# Editing a helical minibinder against a WXG100 protein

The site on this WXG100 family type VII secretion target, from an Acidimicrobiia bacterium, posed a problem of mixed chemistry: a long helical surface rich in leucines and aromatic rings, interspersed with polar and charged side chains. A 79-residue minibinder had to cover it with two helices. All effects on binding described here, like the structures behind them, were computed rather than measured.

Target sequence: MISPTKGFTMSVLTMNTEEMDHLQQQFTAFAGQVEDLRTRLTATLEGTTWTGSRSQRFRGAWHEQWSPSLGQLQEALTELATAVGLERQNTIAALDSV

Starting binder: MEEEREEEEEREEESGRLISRLFRRVMREIRELMEEYREMMEEFESEPEDDDEAEVAELIREAGELLEEIRRLIKKLMA

Structure prediction before any mutation:
């Protein structure tokens, strides 16, 4: 019998392995969707003739802030998926040792 | 036997700290992106001048919806 995890306030560490698998899939899907949006906006900006002051302001913000920040978000979501996946594997190993 | 239990508890505490740090990092990055999203949407409140601008505006709206969806999941898990 596995004792409840003490001292944790995070609901992830109280999940069963099916719930962890689903959560891992959700973070993985979100990471992919973030990168897909980043890629689609980049391609749209490269293929468009949209010009003017609104275009210049958006392109500046895109290159300086939005695009790098979406990349960092994708990386963080991927790290979350990995951390949940590792926790799932550790839980499986603990259940098998009983 | 007791060493194995203490090692498992240390690993669980480290995993919990890592996941908690990653939740806070994601929430911070989403908060910053959402502030910029609001600023950009104000610029697009006018009708787009052409199809290329409309395509960009739609992608920005799609990004905002995705960010809000991620934010809701993380908040639920941190509660």
């Amino acid at each position: 019998m596995i004792s409840p995890t003490k001292g944790f306030t995070m609901s992830v560490l109280t999940m069963n392995t099916e719930e962890m698998d689903h959560l891992q899939q959700q973070f993985t899907a979100f990471a992919g969707q973030v990168e897909d949006l980043r890629t689609r906006l980049t391609a749209t900006l490269e293929g468009t003739t949209w010009t003017g002051s609104r275009s210049q302001r958006f392109r500046g913000a895109w290159h300086e802030q939005w695009s790098p920040s979406l990349g960092q978000l994708q990386e963080a979501l991927t790290e979350l998926a990995t951390a949940v996946g590792l926790e799932r594997q550790n839980t499986i190993a603990a259940l098998d040792s009983v | 036997m007791e060493e194995e239990r203490e090692e498992e508890e240390e690993r669980e505490e480290e995993s919990g700290r890592l996941i908690s740090r990653l939740f806070r990092r994601v929430m911070r990055e989403i908060r910053e992106l959402m502030e910029e999203y609001r600023e950009m949407m104000e610029e697009f409140e006018s009708e787009p001048e052409d199809d290329d601008e409309a395509e960009v505006a739609e992608l920005i709206r799609e990004a905002g919806e995705l960010l809000e969806e991620i934010r809701r999941l993380i908040k639920k898990l941190m509660a």

Each variant was made from the template, meaning the best design up to that point. Residues belong to the binder unless marked as the target's.

## Variant 1

When S15Q, E43F, E55D and L59E were put into the binder, predicted affinity held, and the template stayed. F43 traded a salt bridge to target R57 for packing against target W50, R54 and F58. E59 hydrogen-bonded to target T44, which the shorter D55 no longer reached, and Q15 lost the serine's hydrogen bond to target E87. Gains and losses may have cancelled.

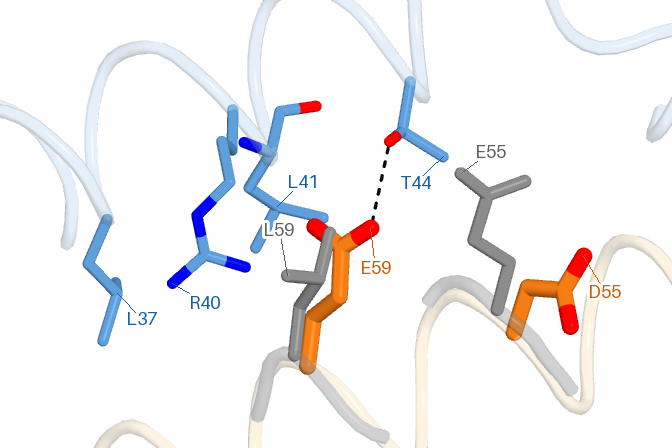
L59E and E55D beside target L37, R40, L41 and T44, with old side chains gray, new ones orange and target residues blue. Throughout, dashed lines are the polar contacts of just the one model drawn; the text counts only contacts that most of the models share.

## Variant 2

The predicted effect of I19T, L22Y, V26D and M40Y on binding was detrimental, and the edits were dropped. V26 had rested on target L73, A76 and L77, whereas D26 set a carboxylate against target A76 and L80, probably at a cost in desolvation. T19 left target M10 and V12 for target F8 and A83, Y22 lost target L80, and Y40 added target A61. No single edit could be blamed.

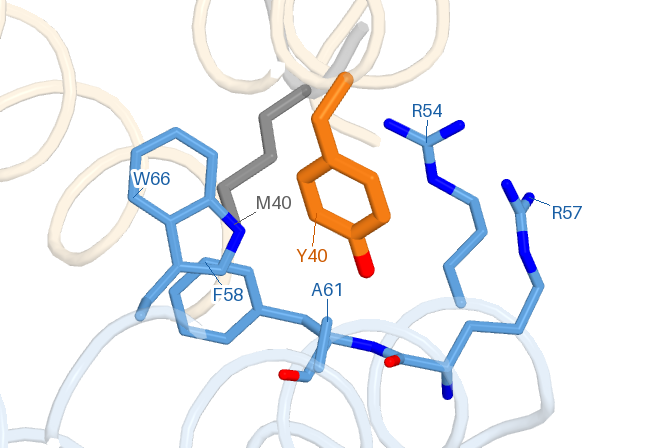
M40Y near target F58, A61 and W66.

## Variant 3

As for E12A and I19L, the binder was predicted to bind about as well as before, so neither was kept. E12 had only grazed the target. L19 retained target V12 and exchanged target M10 for target L13, A83 and V84, while F23 lost target F27 and L80. Nonpolar contact seemed merely to have been redistributed.

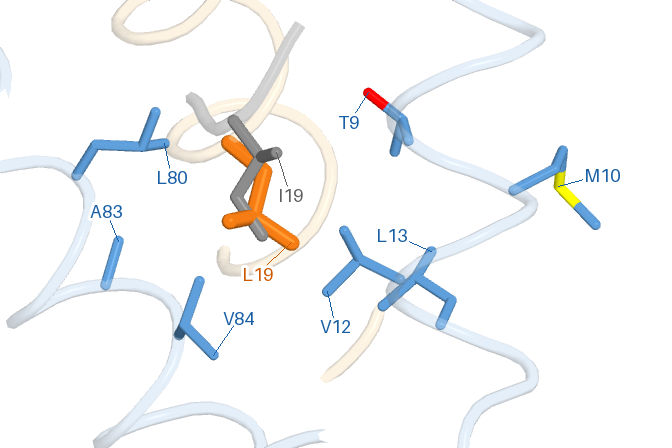
I19L among target M10, V12, L13, A83 and V84.

## Variant 4

With I30V, E43D, E55K and L59Y, computed affinity was neither raised nor lowered relative to the template, which remained in place. Each new side chain kept its predecessor's partners. V30 still met target L73, D43 still paired with target R57, K55 lay on target T44, and Y59 covered target R40, L41 and T44.

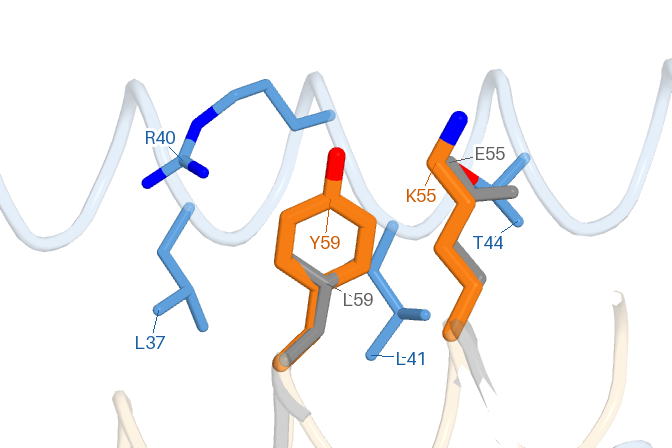
L59Y and E55K next to target R40, L41 and T44.

## Variant 5

In predicted binding, the variant with L22I and D52W was unchanged, and it was set aside. I22 sat against target E79 and L80 as leucine had. W52 stayed on target loop residues T48 and W50 but gave up the aspartate's hydrogen bonds to that loop, suggesting that those bonds were replaceable.

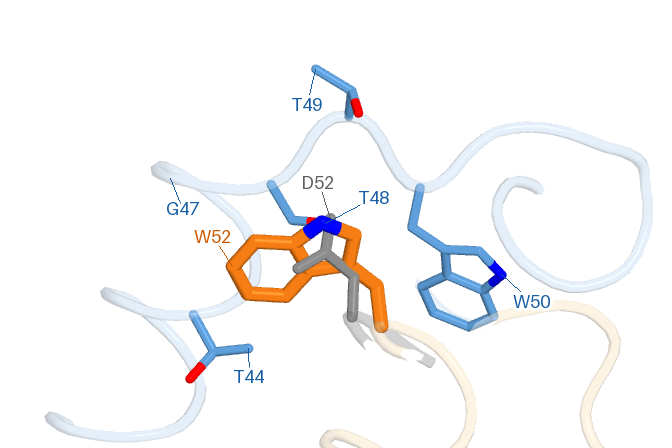
D52W at target T48, T49 and W50.

## Variant 6

When E7F, V26S, E29L and V56I went into the binder, predicted affinity rose, and this variant became the template. In the second helix, I56 kept the valine's contacts with target W50 and F58 and, being a carbon larger, also reached target T44 and L45. In the first, L29 lay across target S69, Q72 and L73, where glutamate had touched target Q72 and hydrogen-bonded to the backbone.

Better nonpolar packing at either position plausibly outweighed the looser fit of S26 and the loss of the salt bridge from R25 to target E79, though no edit was tested alone. F7 made no lasting contact with the target.

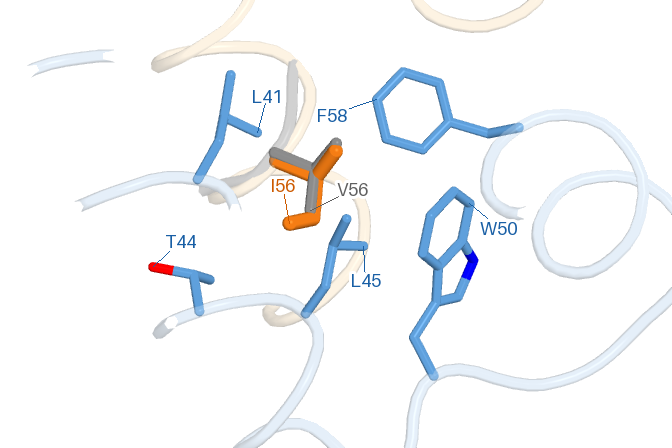
V56I among target T44, L45, W50 and F58.

## Variant 7

The modelled effect of E10P and K76A on binding was neutral, and the template stayed. Neither position engaged the target before or after. Proline usually disturbs a helix, but was perhaps tolerated this far from the main interface.

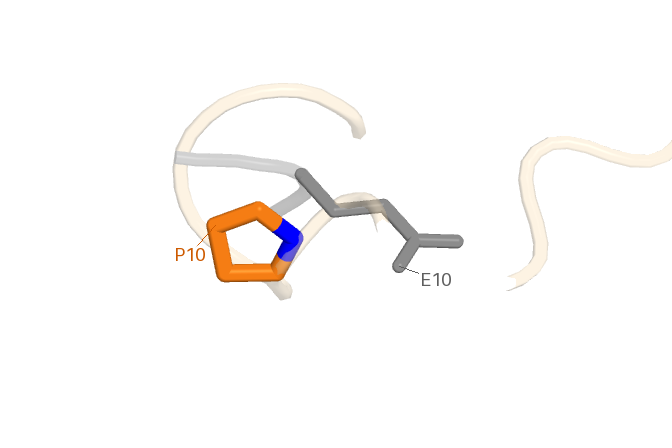
E10P, with no target residue close enough to draw.

## Variant 8

With F23M, L66V, I70V and L73F, the binder ended up with much the same predicted affinity, and none was retained. F73 and V70 kept the old partners, including target F30. V66 withdrew from target F30, Q33 and V34, holding only target L37, and M23 lost target V12. This hydrophobic patch appeared to accept nonpolar side chains of various sizes.

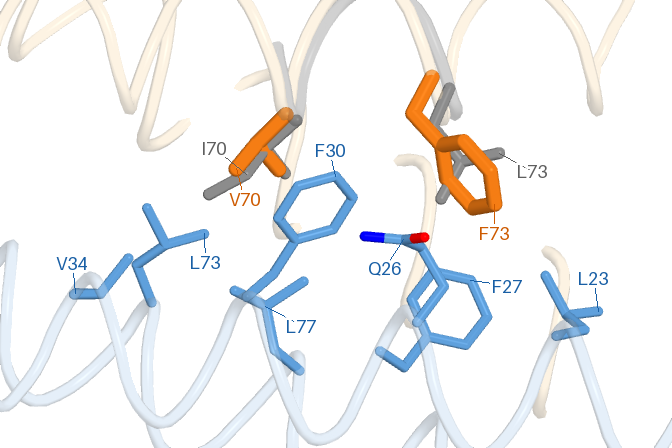
L73F and I70V facing target L23, Q26, F27, F30 and L77.

## Variant 9

Relative to the template, G16H and E47Y neither raised nor lowered expected affinity, and were not carried forward. Where glycine had offered almost nothing, H16 leaned on target L13 and hydrogen-bonded to target E87. Y47, in the binder's loop, lost a backbone hydrogen bond to target R54, possibly offsetting that gain.

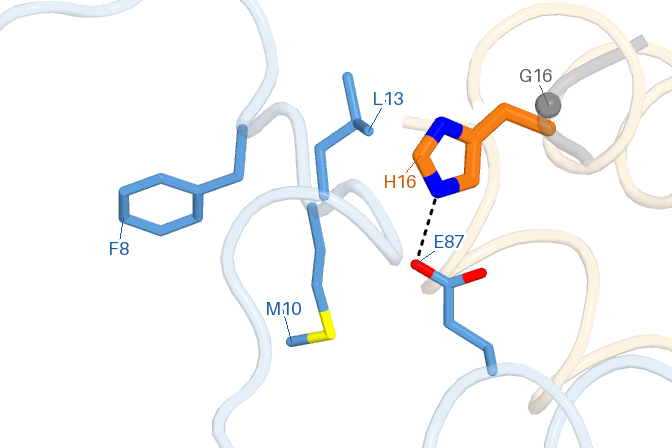
G16H near target L13 and E87.

## Variant 10

Binding-wise, the variant with Y37F and M40E was predicted to be improved, and it became the template. M40 had lain against target F58. E40 kept that contact, reached target W66 and formed a salt bridge with target R54. Glutamate may suit a spot where its methylenes can meet rings while its charge meets an arginine. F37 stayed on target W66 without the tyrosine hydroxyl, which may have been costly to bury. Either edit, or both, could have supplied the gain.

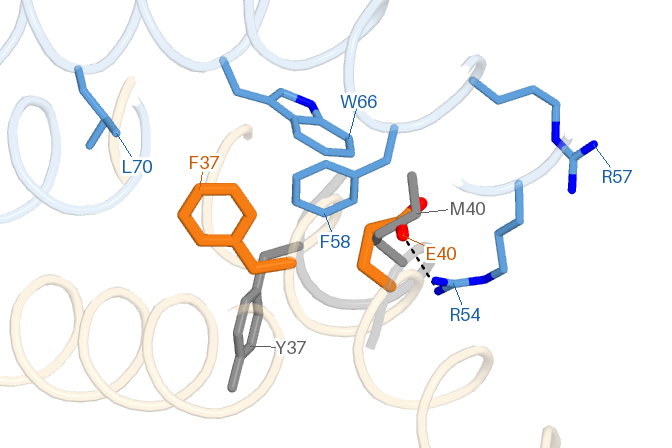
M40E and Y37F beside target R54, F58 and W66.

## Variant 11

When L29M, I30K, L59I and I60V were introduced, predicted affinity fell sharply, and the variant was discarded. M29 kept target Q72 but lost target S69 and L73, and K30 only brushed that same leucine, against which isoleucine had packed. I59 also lost target R40, and V60 lost target L41. Uncovering target L73 and placing a charge beside it was a likely cause, although the edits were not separated.

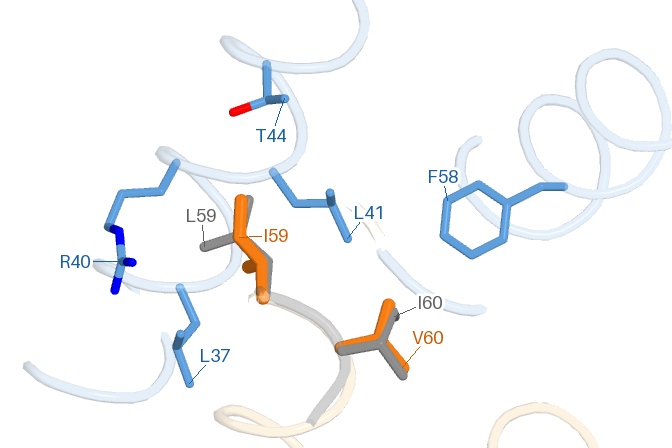
L59I and I60V near target R40, L41, T44 and F58.

## Variant 12

The computed effect of E43D, F44M, L66V and E69S on binding was neutral, leaving the template as it was. M44 still covered target W50 and F58, S69 still met target F30, and V66 again held only target L37. Positions 40 and 43 both lost their salt bridges to target R54, though new contacts from E47, E49 and E53 to that arginine may have compensated.

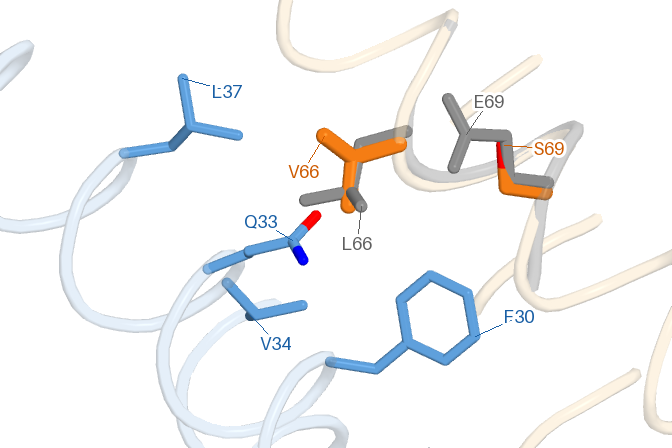
L66V and E69S opposite target F30, Q33, V34 and L37.

## Variant 13

As for E47Y and M78H, the binder was expected to bind about as well as before, and neither was adopted. Y47 settled against target R54, which glutamate had scarcely reached, and H78 and L77 picked up target F8. These peripheral contacts apparently added little.

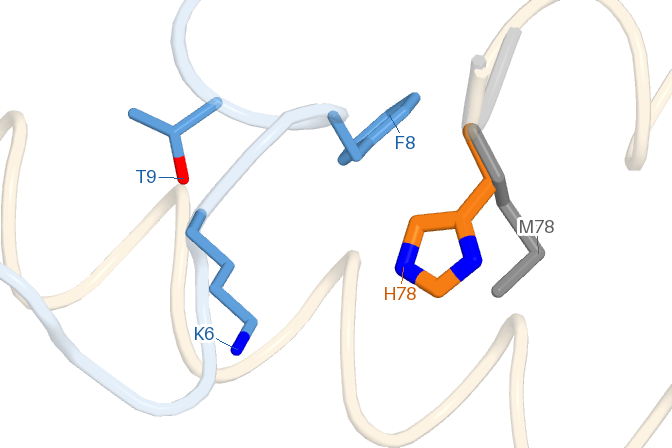
M78H near target K6, F8 and T9.

## Variant 14

E40V, E43A, I70V and A79Y left modelled affinity level with that of the template, which was kept. V40 still lay on target F58 and W66, V70 preserved the isoleucine's contacts, and Y79 only skimmed the target. The salt bridges from positions 40 and 43 to target R54 disappeared, which argued against charge pairing as the whole explanation for variant 10.

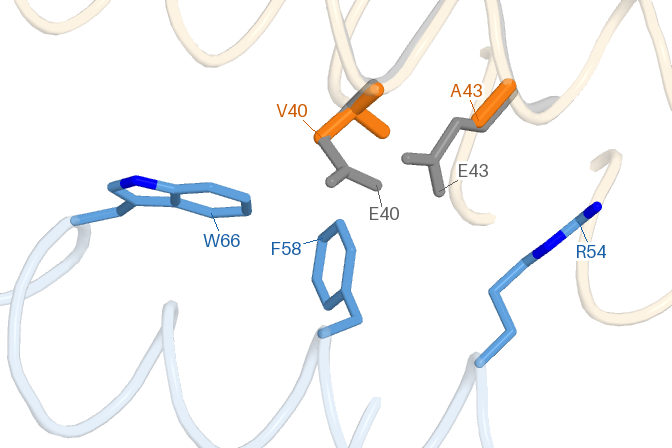
E40V and E43A beside target R54, F58 and W66.

## Variant 15

In predicted binding, the variant with R11T, L29E, L67T and M78V was severely impaired, and it was dropped. E29 lost target L73 and made only glancing contact with target S69 and Q72. T11 gave up the arginine's salt bridge to target E87 and its contact with target N90. L22 and F23 also lost packing.

The result fitted a preference for leucine at position 29, but did not isolate it. Positions 67 and 78 had little contact to lose, although a polar T67 might have weakened the binder's own core.

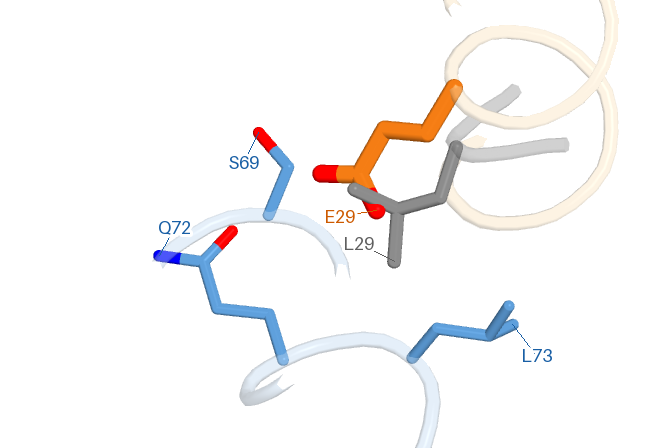
L29E facing target S69, Q72 and L73.

## Variant 16

When G16H and K76A were put into the binder, predicted affinity held, and the template stayed. H16 again met target L13, this time without the hydrogen bond to target E87, and A76 hardly reached the target. Both edits had appeared in neutral variants before.

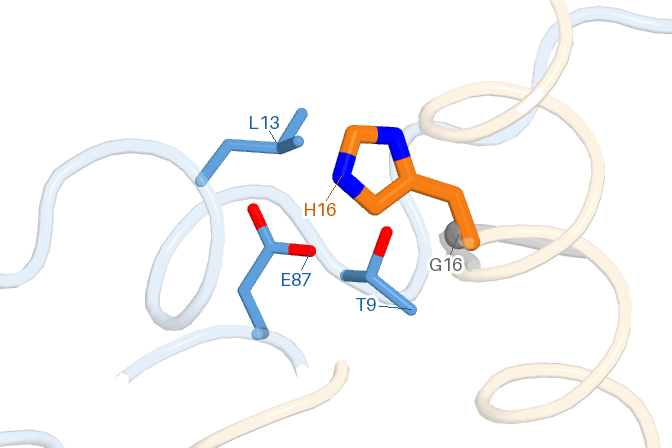
G16H beside target T9, L13 and E87.

## Variant 17

The predicted effect of S15T and L77V on binding was neutral, and neither was kept. T15 stayed at the fringe of the interface, as serine had. V77 retained target L23 and lost target F27, but gained target M15 and a backbone hydrogen bond to target S11, seemingly an even trade.

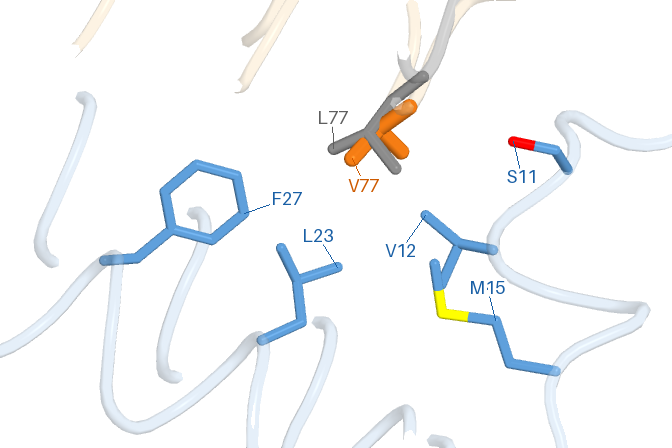
L77V among target S11, M15, L23 and F27.

## The resulting design

The best design overall was variant 10, which carried E7F, V26S, E29L, Y37F, M40E and V56I. It was predicted to bind better than the starting binder, and its interface was modelled with confidence.

Final sequence: MEEEREFEEEREEESGRLISRLFRRSMRLIRELMEEFREEMEEFESEPEDDDEAEIAELIREAGELLEEIRRLIKKLMA

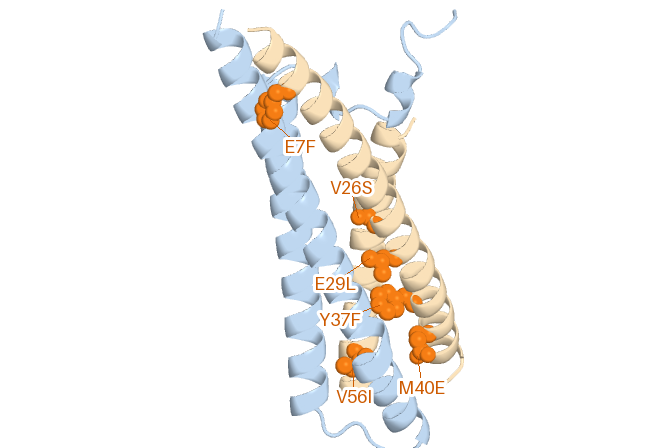
The final complex, with the target pale blue, the binder pale orange and side chains that differ from the start as orange spheres.

## What this target wants from a binder

The predictions favored continuous nonpolar cover along both helices. At the center, this meant leucine at 29 and isoleucine or valine at 30 over target L73, with L33 and F37 against target W66. Around target W50 and F58, it meant a large hydrophobic residue at 44 and isoleucine at 56. I19, L22 and F23 extended the first helix's contact, while positions 66, 70, 73 and 77 covered the region around target F27 and F30 and tolerated changes in nonpolar size.

Charged residues lined the edges, with R11 pairing with target E87, E62 with target R40, and E40, E43 and E53 with target R54. The bridges from 40 and 43 appeared dispensable, and extra peripheral contacts brought no predicted gain. Because edits always came in groups, each preference remained an inference. The predictions argued most for avoiding charge at 26, 29 and 30, and against stripping nonpolar cover from target L73.